Side-chain swaps in a minibinder against single-stranded DNA-binding protein

Target, single-stranded DNA-binding protein from Mycobacteriales: MYETYSTIVGRVISDPRRNRMANGDEVISFRMASNTRRRDRATGEWIDGNSLFLTVSCWRRLVAGVASAVEKGRPVIVHGAIHTNTYTTSDGESRTELEMIADSVGLDLARCVVEYRGRADATPRPADTQAAGVDAPADATGAAA

Starting binder, 63 residues: MSRREELHLYFAAQYVNNPEALLSYLKQIGGDEKEEREILRALIKMFPDNAEEIRRIFKEAFS

Computed backbone of the complex, before any changes:
């Protein structure tokens, strides 16, 4: 398999889910949509065009920043390794899932106003398991399955 | 562990609770036996409660 990297601009369409694995690694995952806009010639209104949907998983050093800054509805720019997994269910149906392991996640500043609070590495992090969405270790629910 | 192995591990981790997706993913990536063993070992450390299921799926994918 060749590694394919992409940058995708869009918005968050699910509540992010944070998990801690038994080996101590943390992950936070969310769904996002990337839509084009087009003009409806009949009405003159701008409407959604083509859509791309994907699950974005953010591991280790990205987790704290994403947990702080990313929530449903927010405009994001994501960059990372992408993969499609195509498989057949037990009843014979084909499924295709588009997923990203993110290297970078940011807010799209053309679409929001933010306040910079400093570098992620400038403040020692407590060994903090966030009450809102921290799951039992060994549970992969935050991996956007 | 190489960056390639790390990416494969993280993609596989997303499928631990979907055996059909995990099996399909592992069949797609193929690769040498050393890489397969390294990913298996690391995935079991992440999900020790799923270890028997993970081993079964790896055996099916790479047997």
């Amino acid at each position: 398999m060749y590694e394919t990297y992409s940058t995708i601009v869009g918005r968050v369409i699910s509540d992010p889910r944070r998990n801690r694995m038994a080996n101590g690694d943390e992950v936070i995952s969310f769904r996002m949509a990337s839509n084009t806009r087009r003009r409806d010639r009949a009405t003159g209104e701008w409407i959604d065009g083509n859509s791309l949907f994907l699950t974005v998983s953010c591991w280790r050093r990205l987790v704290a920043g994403v947990a702080s800054a990313v929530e449903k509805g927010r405009p994001v720019i994501v960059h990372g390794a992408i993969h499609t997994n195509t498989y057949t269910t037990s009843d014979g149906e084909s499924r295709t899932e588009l997923e990203m392991i993110a290297d970078s996640v940011g807010l799209d500043l053309a679409r929001c106003v933010v306040e910079y609070r400093g570098r992620a590495d400038a403040t020692p992090r407590p060994a903090d398991t966030q009450a809102a969405g921290v799951d039992a270790p060994a549970d992969a629910t935050g991996a956007a399955a | 562990m190489s960056r390639r192995e790390e990416l494969h591990l993280y993609f596989a981790a997303q499928y631990v609770n979907n055996p059909e997706a995990l099996l399909s993913y592992l069949k797609q990536i193929g690769g040498d036996e050393k890489e397969e063993r390294e990913i298996l070992r690391a995935l079991i450390k992440m999900f020790p409660d799923n270890a028997e299921e993970i081993r079964r799926i790896f055996k099916e994918a790479f047997s």

The site lay mostly on the target's strands. Binder helix 1 crossed target W59, A81 and I101, helix 2 ran along target H83, N85 and Y87, and the end of helix 3 met target M21 and A22. All structures and binding changes were computed, with nothing measured at the bench. Each variant was built on the incumbent, the best design so far.

The first variant was L7W+F11S, in helix 1. L7 had rested on target A81 and I101, and F11 on those two plus I82, H83 and E99. Following the swaps, the complex was predicted to be less stable. W7 kept the leucine's partners, but S11 only grazed target H83 and I101. Serine was probably too small to cover the patch left by the ring.

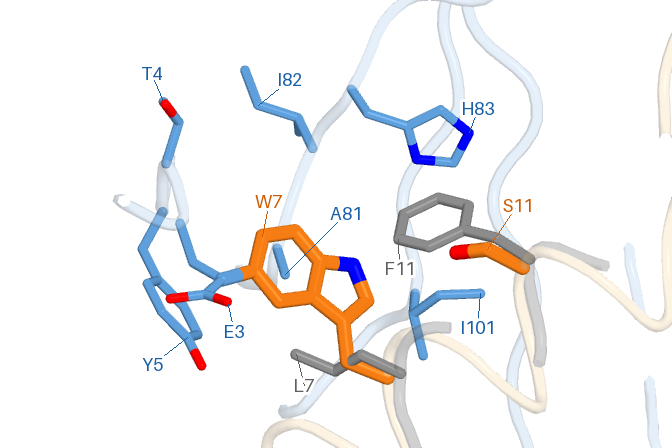
L7W+F11S, with old side chains in gray, new ones in orange and target residues, including A81, H83 and I101, in blue. In every panel, a dashed line is a polar contact in that particular model; the description keeps to bonds found in a majority of the models.

Y25A+N50R replaced a helix 2 tyrosine lying against target H83 and a loop asparagine with no steady target contact. With these swaps, engagement was expected to be severely impaired. The binder could not be placed reliably, so there were no new contacts to interpret.

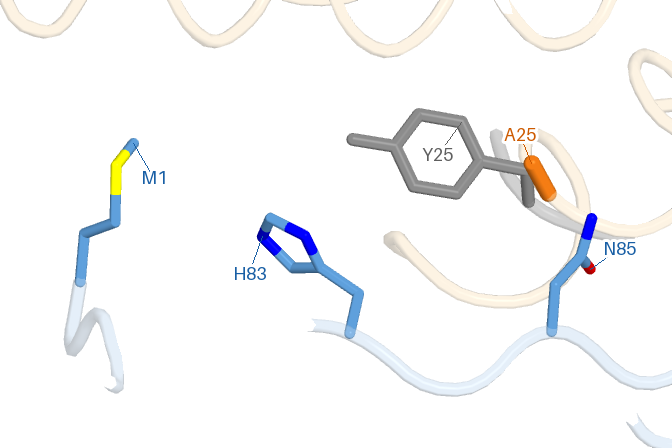
Y25A beside target M1, H83 and N85.

Y25Q+N50L put glutamine in place of the ring on target H83, and leucine at the same loop position. This variant was a far worse predicted binder than the incumbent, again with no dependable placement. Loss of the tyrosine was a plausible common cause, though binder N50 had also changed both times.

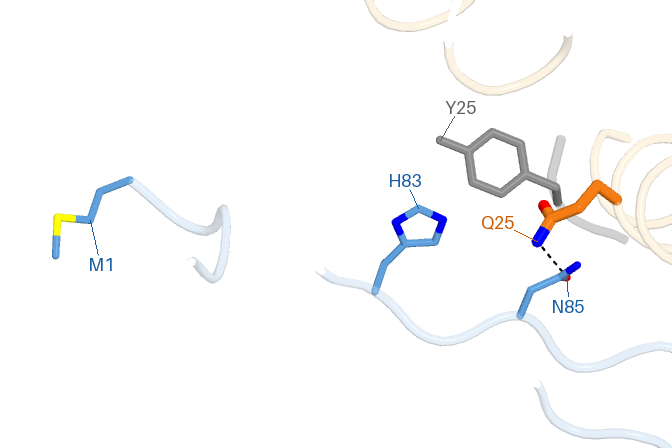
Y25Q beside target M1, H83 and N85.

Evaluated Y10R+Q14V, in helix 1. Y10 had lain on target W59 and I101 and hydrogen-bonded to R60, while Q14 had hydrogen-bonded to target S57. The variant was predicted to bind more strongly and became the incumbent. R10 still lay on target W59 and I101, despite the like charge of R60 nearby. V14 met target E99, and binder L7 gained contact with target E3. Arginine's long stem may have stood in for the ring, and the two hydrogen bonds seemed dispensable, but neither swap could be credited alone.

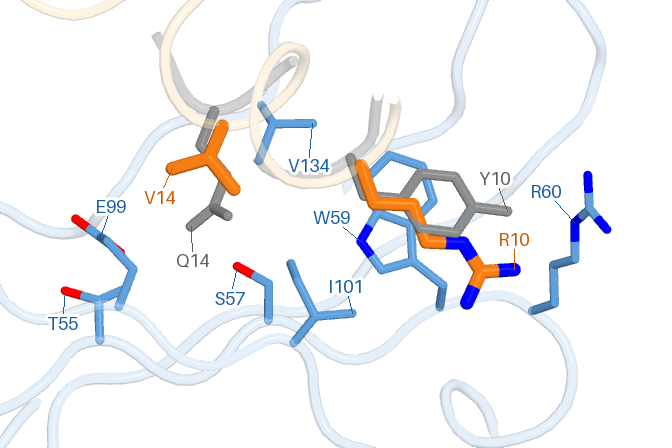
Y10R+Q14V among target S57, W59, R60, E99 and I101.

A21K+Q28D changed helix 2. A21 had touched target Y87 and bonded through its backbone to N85, and Q28 had hydrogen-bonded to target H83 and N85. Following the swaps, the modelled complex was about equally stable, and the incumbent stayed. K21 added a salt bridge to target E97, while D28 kept only the bond to target H83. Gain and loss may have cancelled.

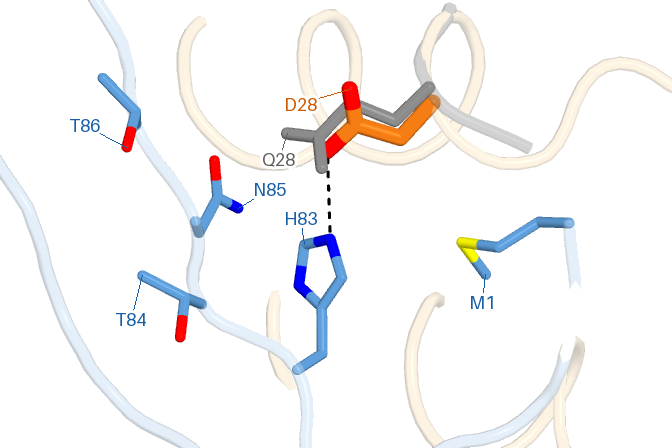
Q28D near target H83, T84 and N85.

L7M+Y15L altered helix 1, where L7 had touched target E3, A81 and I101, and Y15 had covered target N85 and E99. On taking these swaps, the binder was expected to engage far less well. M7 lost target I101, and L15 scarcely reached the tyrosine's partners. Thinner packing at both spots was a likely cause.

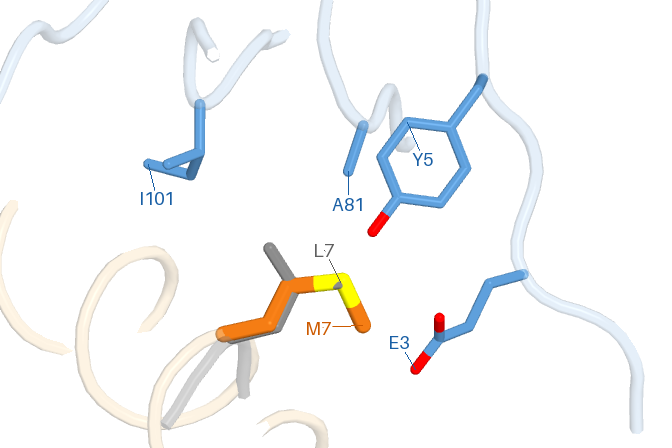
L7M with target E3, Y5, A81 and I101.

Q28D+E36L paired the helix 2 swap beside target H83 and N85 with one in helix 3, where E36 had no steady target contact. This was a better predicted binder than the incumbent and replaced it. D28 leaned on and hydrogen-bonded to target H83, while L36 stayed off the interface. The contacts did not explain the gain, though leucine might have steadied the binder's own fold.

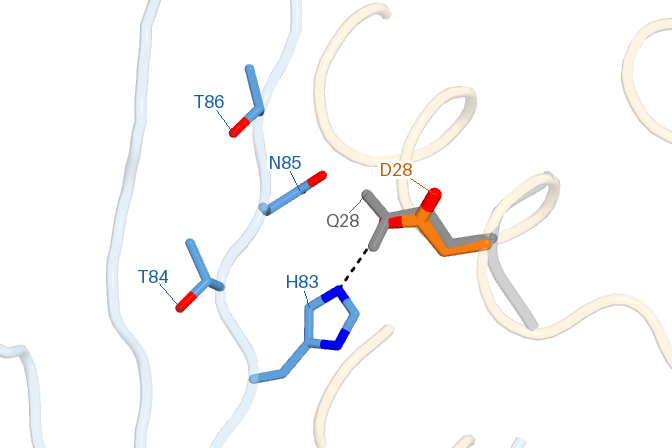
Q28D alongside target H83, T84, N85 and T86.

Evaluated R3F+Y25S. R3, in helix 1, had only brushed target Y5 and D103, and Y25 had rested on target H83. Predicted binding was far weaker than the incumbent's, and no trustworthy arrangement emerged. With binder N50 unchanged this time, suspicion of the tyrosine's loss grew.

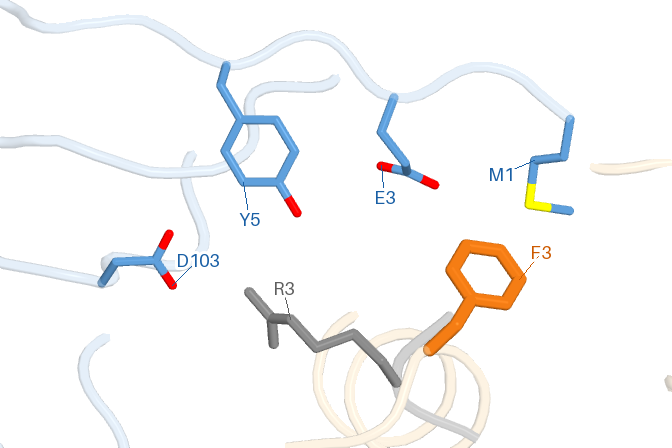
R3F near target M1, E3, Y5 and D103.

A13S+Y25I replaced the helix 1 alanine on target W59 and the tyrosine on target H83. Following the swaps, the computed complex was much less stable. The binder shifted, with S13 hydrogen-bonding to target W59 and I25 sitting on target N85. Salt bridges from binder R4 to target E3 and from binder E6 to target R60 broke, although binder E5 picked up the latter partner. A branched hydrophobic side chain may have been no substitute for the ring, or serine may have disturbed the fit.

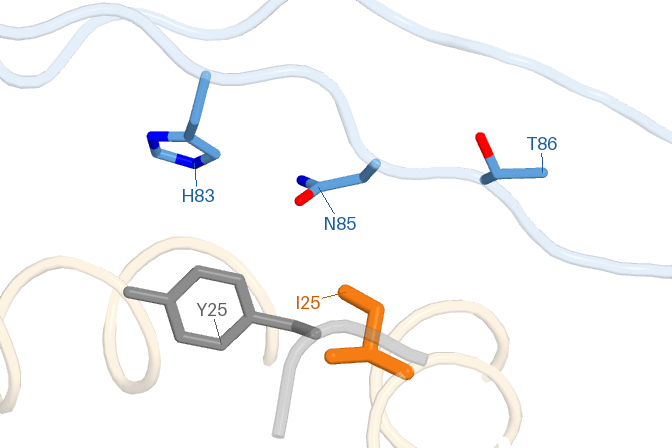
Y25I with target H83, N85 and T86.

Y15N+K45H changed the tyrosine over target N85 and E99, and a helix 3 lysine that had skimmed target A22 and N23. With this pair, engagement was expected to be impaired. N15 hydrogen-bonded to target E99 and H45 touched target N23, but binder V14 came away from target E99. The new bond probably did not repay the lost packing.

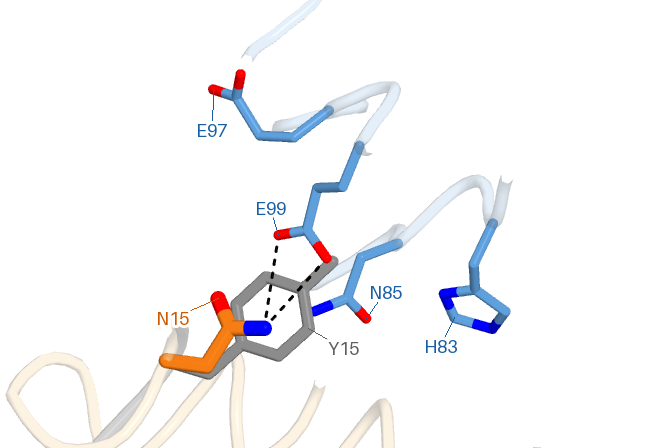
Y15N among target H83, N85, E97 and E99.

H8Y+A13S lay in helix 1, where H8 had made glancing contact with target E3 and A13 had sat on target W59. The variant was a far worse predicted binder than the incumbent, and its position on the target was uncertain. A13S had now featured in two large losses, suggesting that a hydroxyl suited this spot on the indole ring less well than a bare methyl.

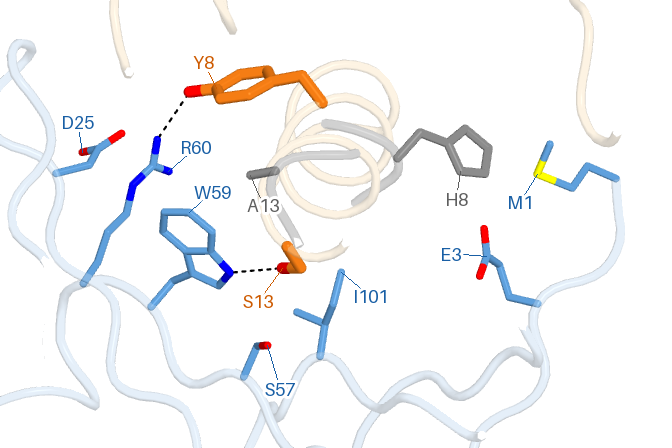
H8Y+A13S with target E3, W59 and R60.

Evaluated Y15M+A21K. Y15 had covered target N85 and E99, and A21 had contacted target N85 and Y87. This binder was predicted to bind more strongly and was carried forward. M15 lay on target N85, while K21 stretched over target N85 and Y87 and formed salt bridges with both E97 and E99. Binder V14 moved from target E99 to W59. Lysine had bridged only to target E97 when binder Y15 was present, so the slimmer methionine may have opened access to the second acid.

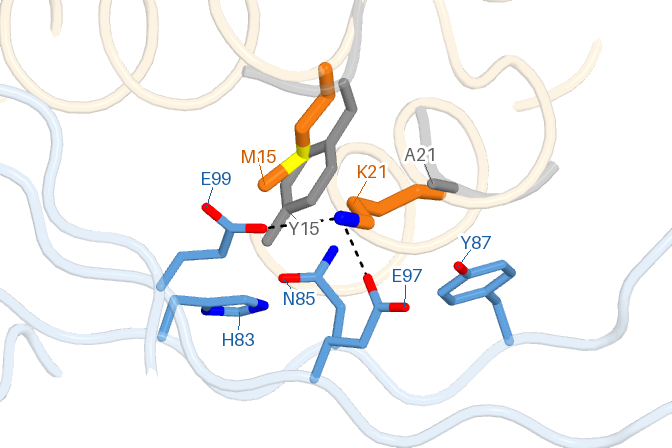
Y15M+A21K among target N85, Y87, E97 and E99.

F11R+F47W replaced the ring spanning target A81, I82, H83, E99 and I101, and a loop phenylalanine on target M21. Following the swaps, the complex was predicted to be about as stable, so neither was kept. R11 lay on target H83 and I101, bonded to the I82 backbone and formed a salt bridge with E3. W47 stayed on target M21. The new polar contacts perhaps offset the reduced packing and the loss of binder R4's bridge to target E3.

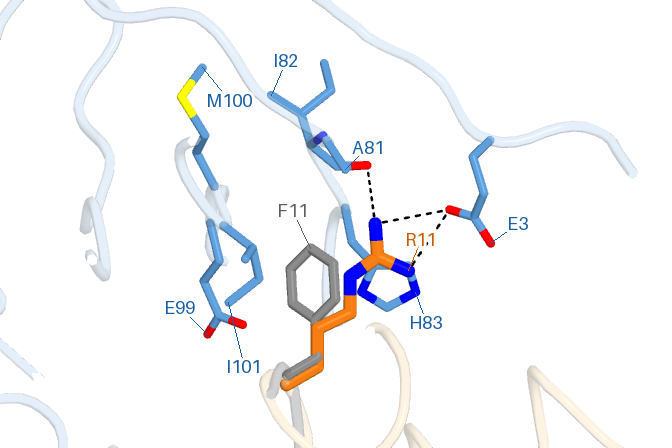
F11R with target E3, I82, H83 and I101.

L7A+R10K shortened two helix 1 residues, L7 on target E3, A81 and I101, and R10 on target W59 and I101. With both swaps in place, the binder was expected to engage less well. K10 kept the arginine's contacts, whereas A7 hardly reached even target I101, making the missing leucine bulk the likelier cause.

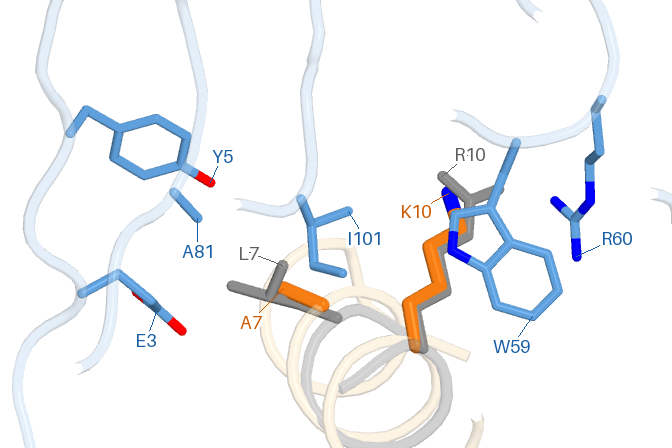
L7A+R10K near target E3, W59, R60, A81 and I101.

V14H+Y25Q changed the valine on target W59 and the tyrosine on target H83. As modelled, this was a far worse binder than the incumbent. It settled differently, with Q25 bonding to target N85 and the T84 backbone, and H14 making only faint contacts. The salt bridges to target E3 and R60 were lost. This fitted a role for Y25 in holding the binder in register, though histidine could have contributed.

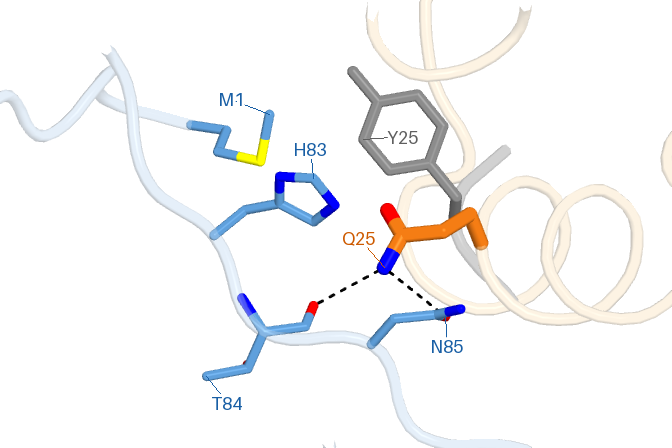
Y25Q beside target H83, T84 and N85.

Evaluated F11W+M46L. F11 had filled the patch around target H83 and I101, and M46, in helix 3, had touched target M21, A22 and W59. Computed binding was much weaker than the incumbent's. W11 kept every partner and added target M100, while L46 gained target N23 but lost W59. Binder R4 lost its bridge to target E3, and binder D28 its packing against target H83. The larger ring may have displaced its neighbours, or leucine may have lacked methionine's reach.

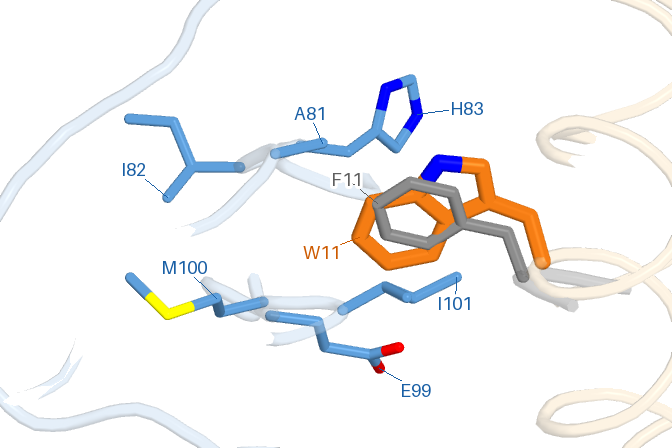
F11W among target A81, H83, E99, M100 and I101.

R10M+I29K replaced the arginine on target W59 and I101, and a helix 2 isoleucine on target M1. Following the swaps, the modelled complex was less stable. Both new residues kept those partners, though binder M15 left target N85. Removing the like charge beside target R60 brought no net benefit, and the contacts offered no clear reason.

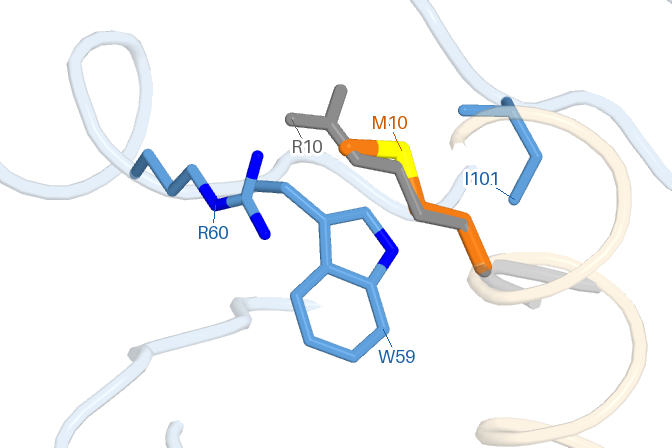
R10M with target W59, R60 and I101.

E20R+S24W changed helix 2, where E20 had leaned on target Y87 and S24 had hydrogen-bonded to the target T86 backbone. With these swaps, engagement was expected to be greatly impaired. R20 moved to target T89 and S90, and W24 kept the bond while spreading over target N85, T86 and Y87. Binder M15 and D28 lost their packing on target N85 and H83, respectively, so the added bulk may have propped the surfaces apart.

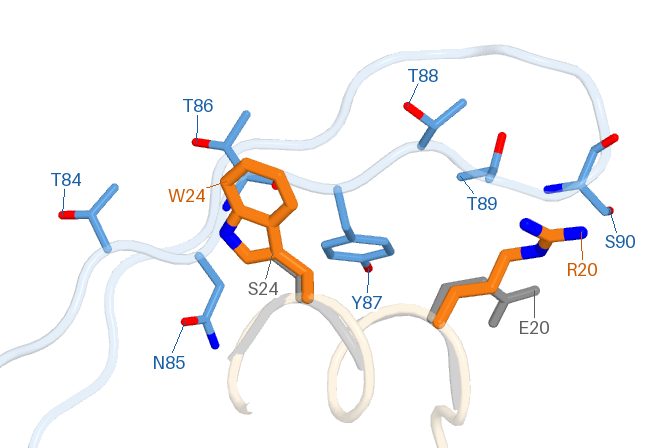
E20R+S24W along target N85, T86, Y87, T89 and S90.

The best design carried Y10R+Q14V+Y15M+A21K+Q28D+E36L. It was predicted to bind far better than the start, with a confidently modelled interface.

Final binder: MSRREELHLRFAAVMVNNPEKLLSYLKDIGGDEKELREILRALIKMFPDNAEEIRRIFKEAFS

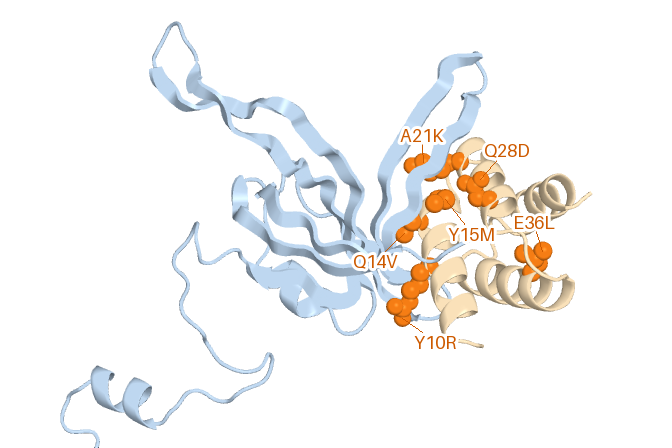
The whole final complex, with the target in pale blue, the binder in pale orange and the side chains that differ from the start as orange spheres.

The predictions favored a closely fitted, largely nonpolar face over target W59, A81 and I101, formed by binder L7, F11, A13, V14 and M46 and the stem of R10. Arginine was also tolerated at binder position 11. On helix 2 they favored tyrosine at 25 against target H83, with a hydrogen-bonding aspartate at 28, and lysine at 21 reaching target E97 and E99 alongside a flexible methionine at helix 1 position 15. Binder R4 and E6 supplied salt bridges to target E3 and R60.

Because swaps always came in pairs, these preferences remained inferences. The clearest thing to avoid was replacing binder Y25, which accompanied a large predicted loss every time. The predictions also disfavored variants with small side chains at binder positions 7 or 11, serine at 13, leucine or asparagine at 15, or tryptophan at 11 or 24, even where the extra bulk touched more of the target.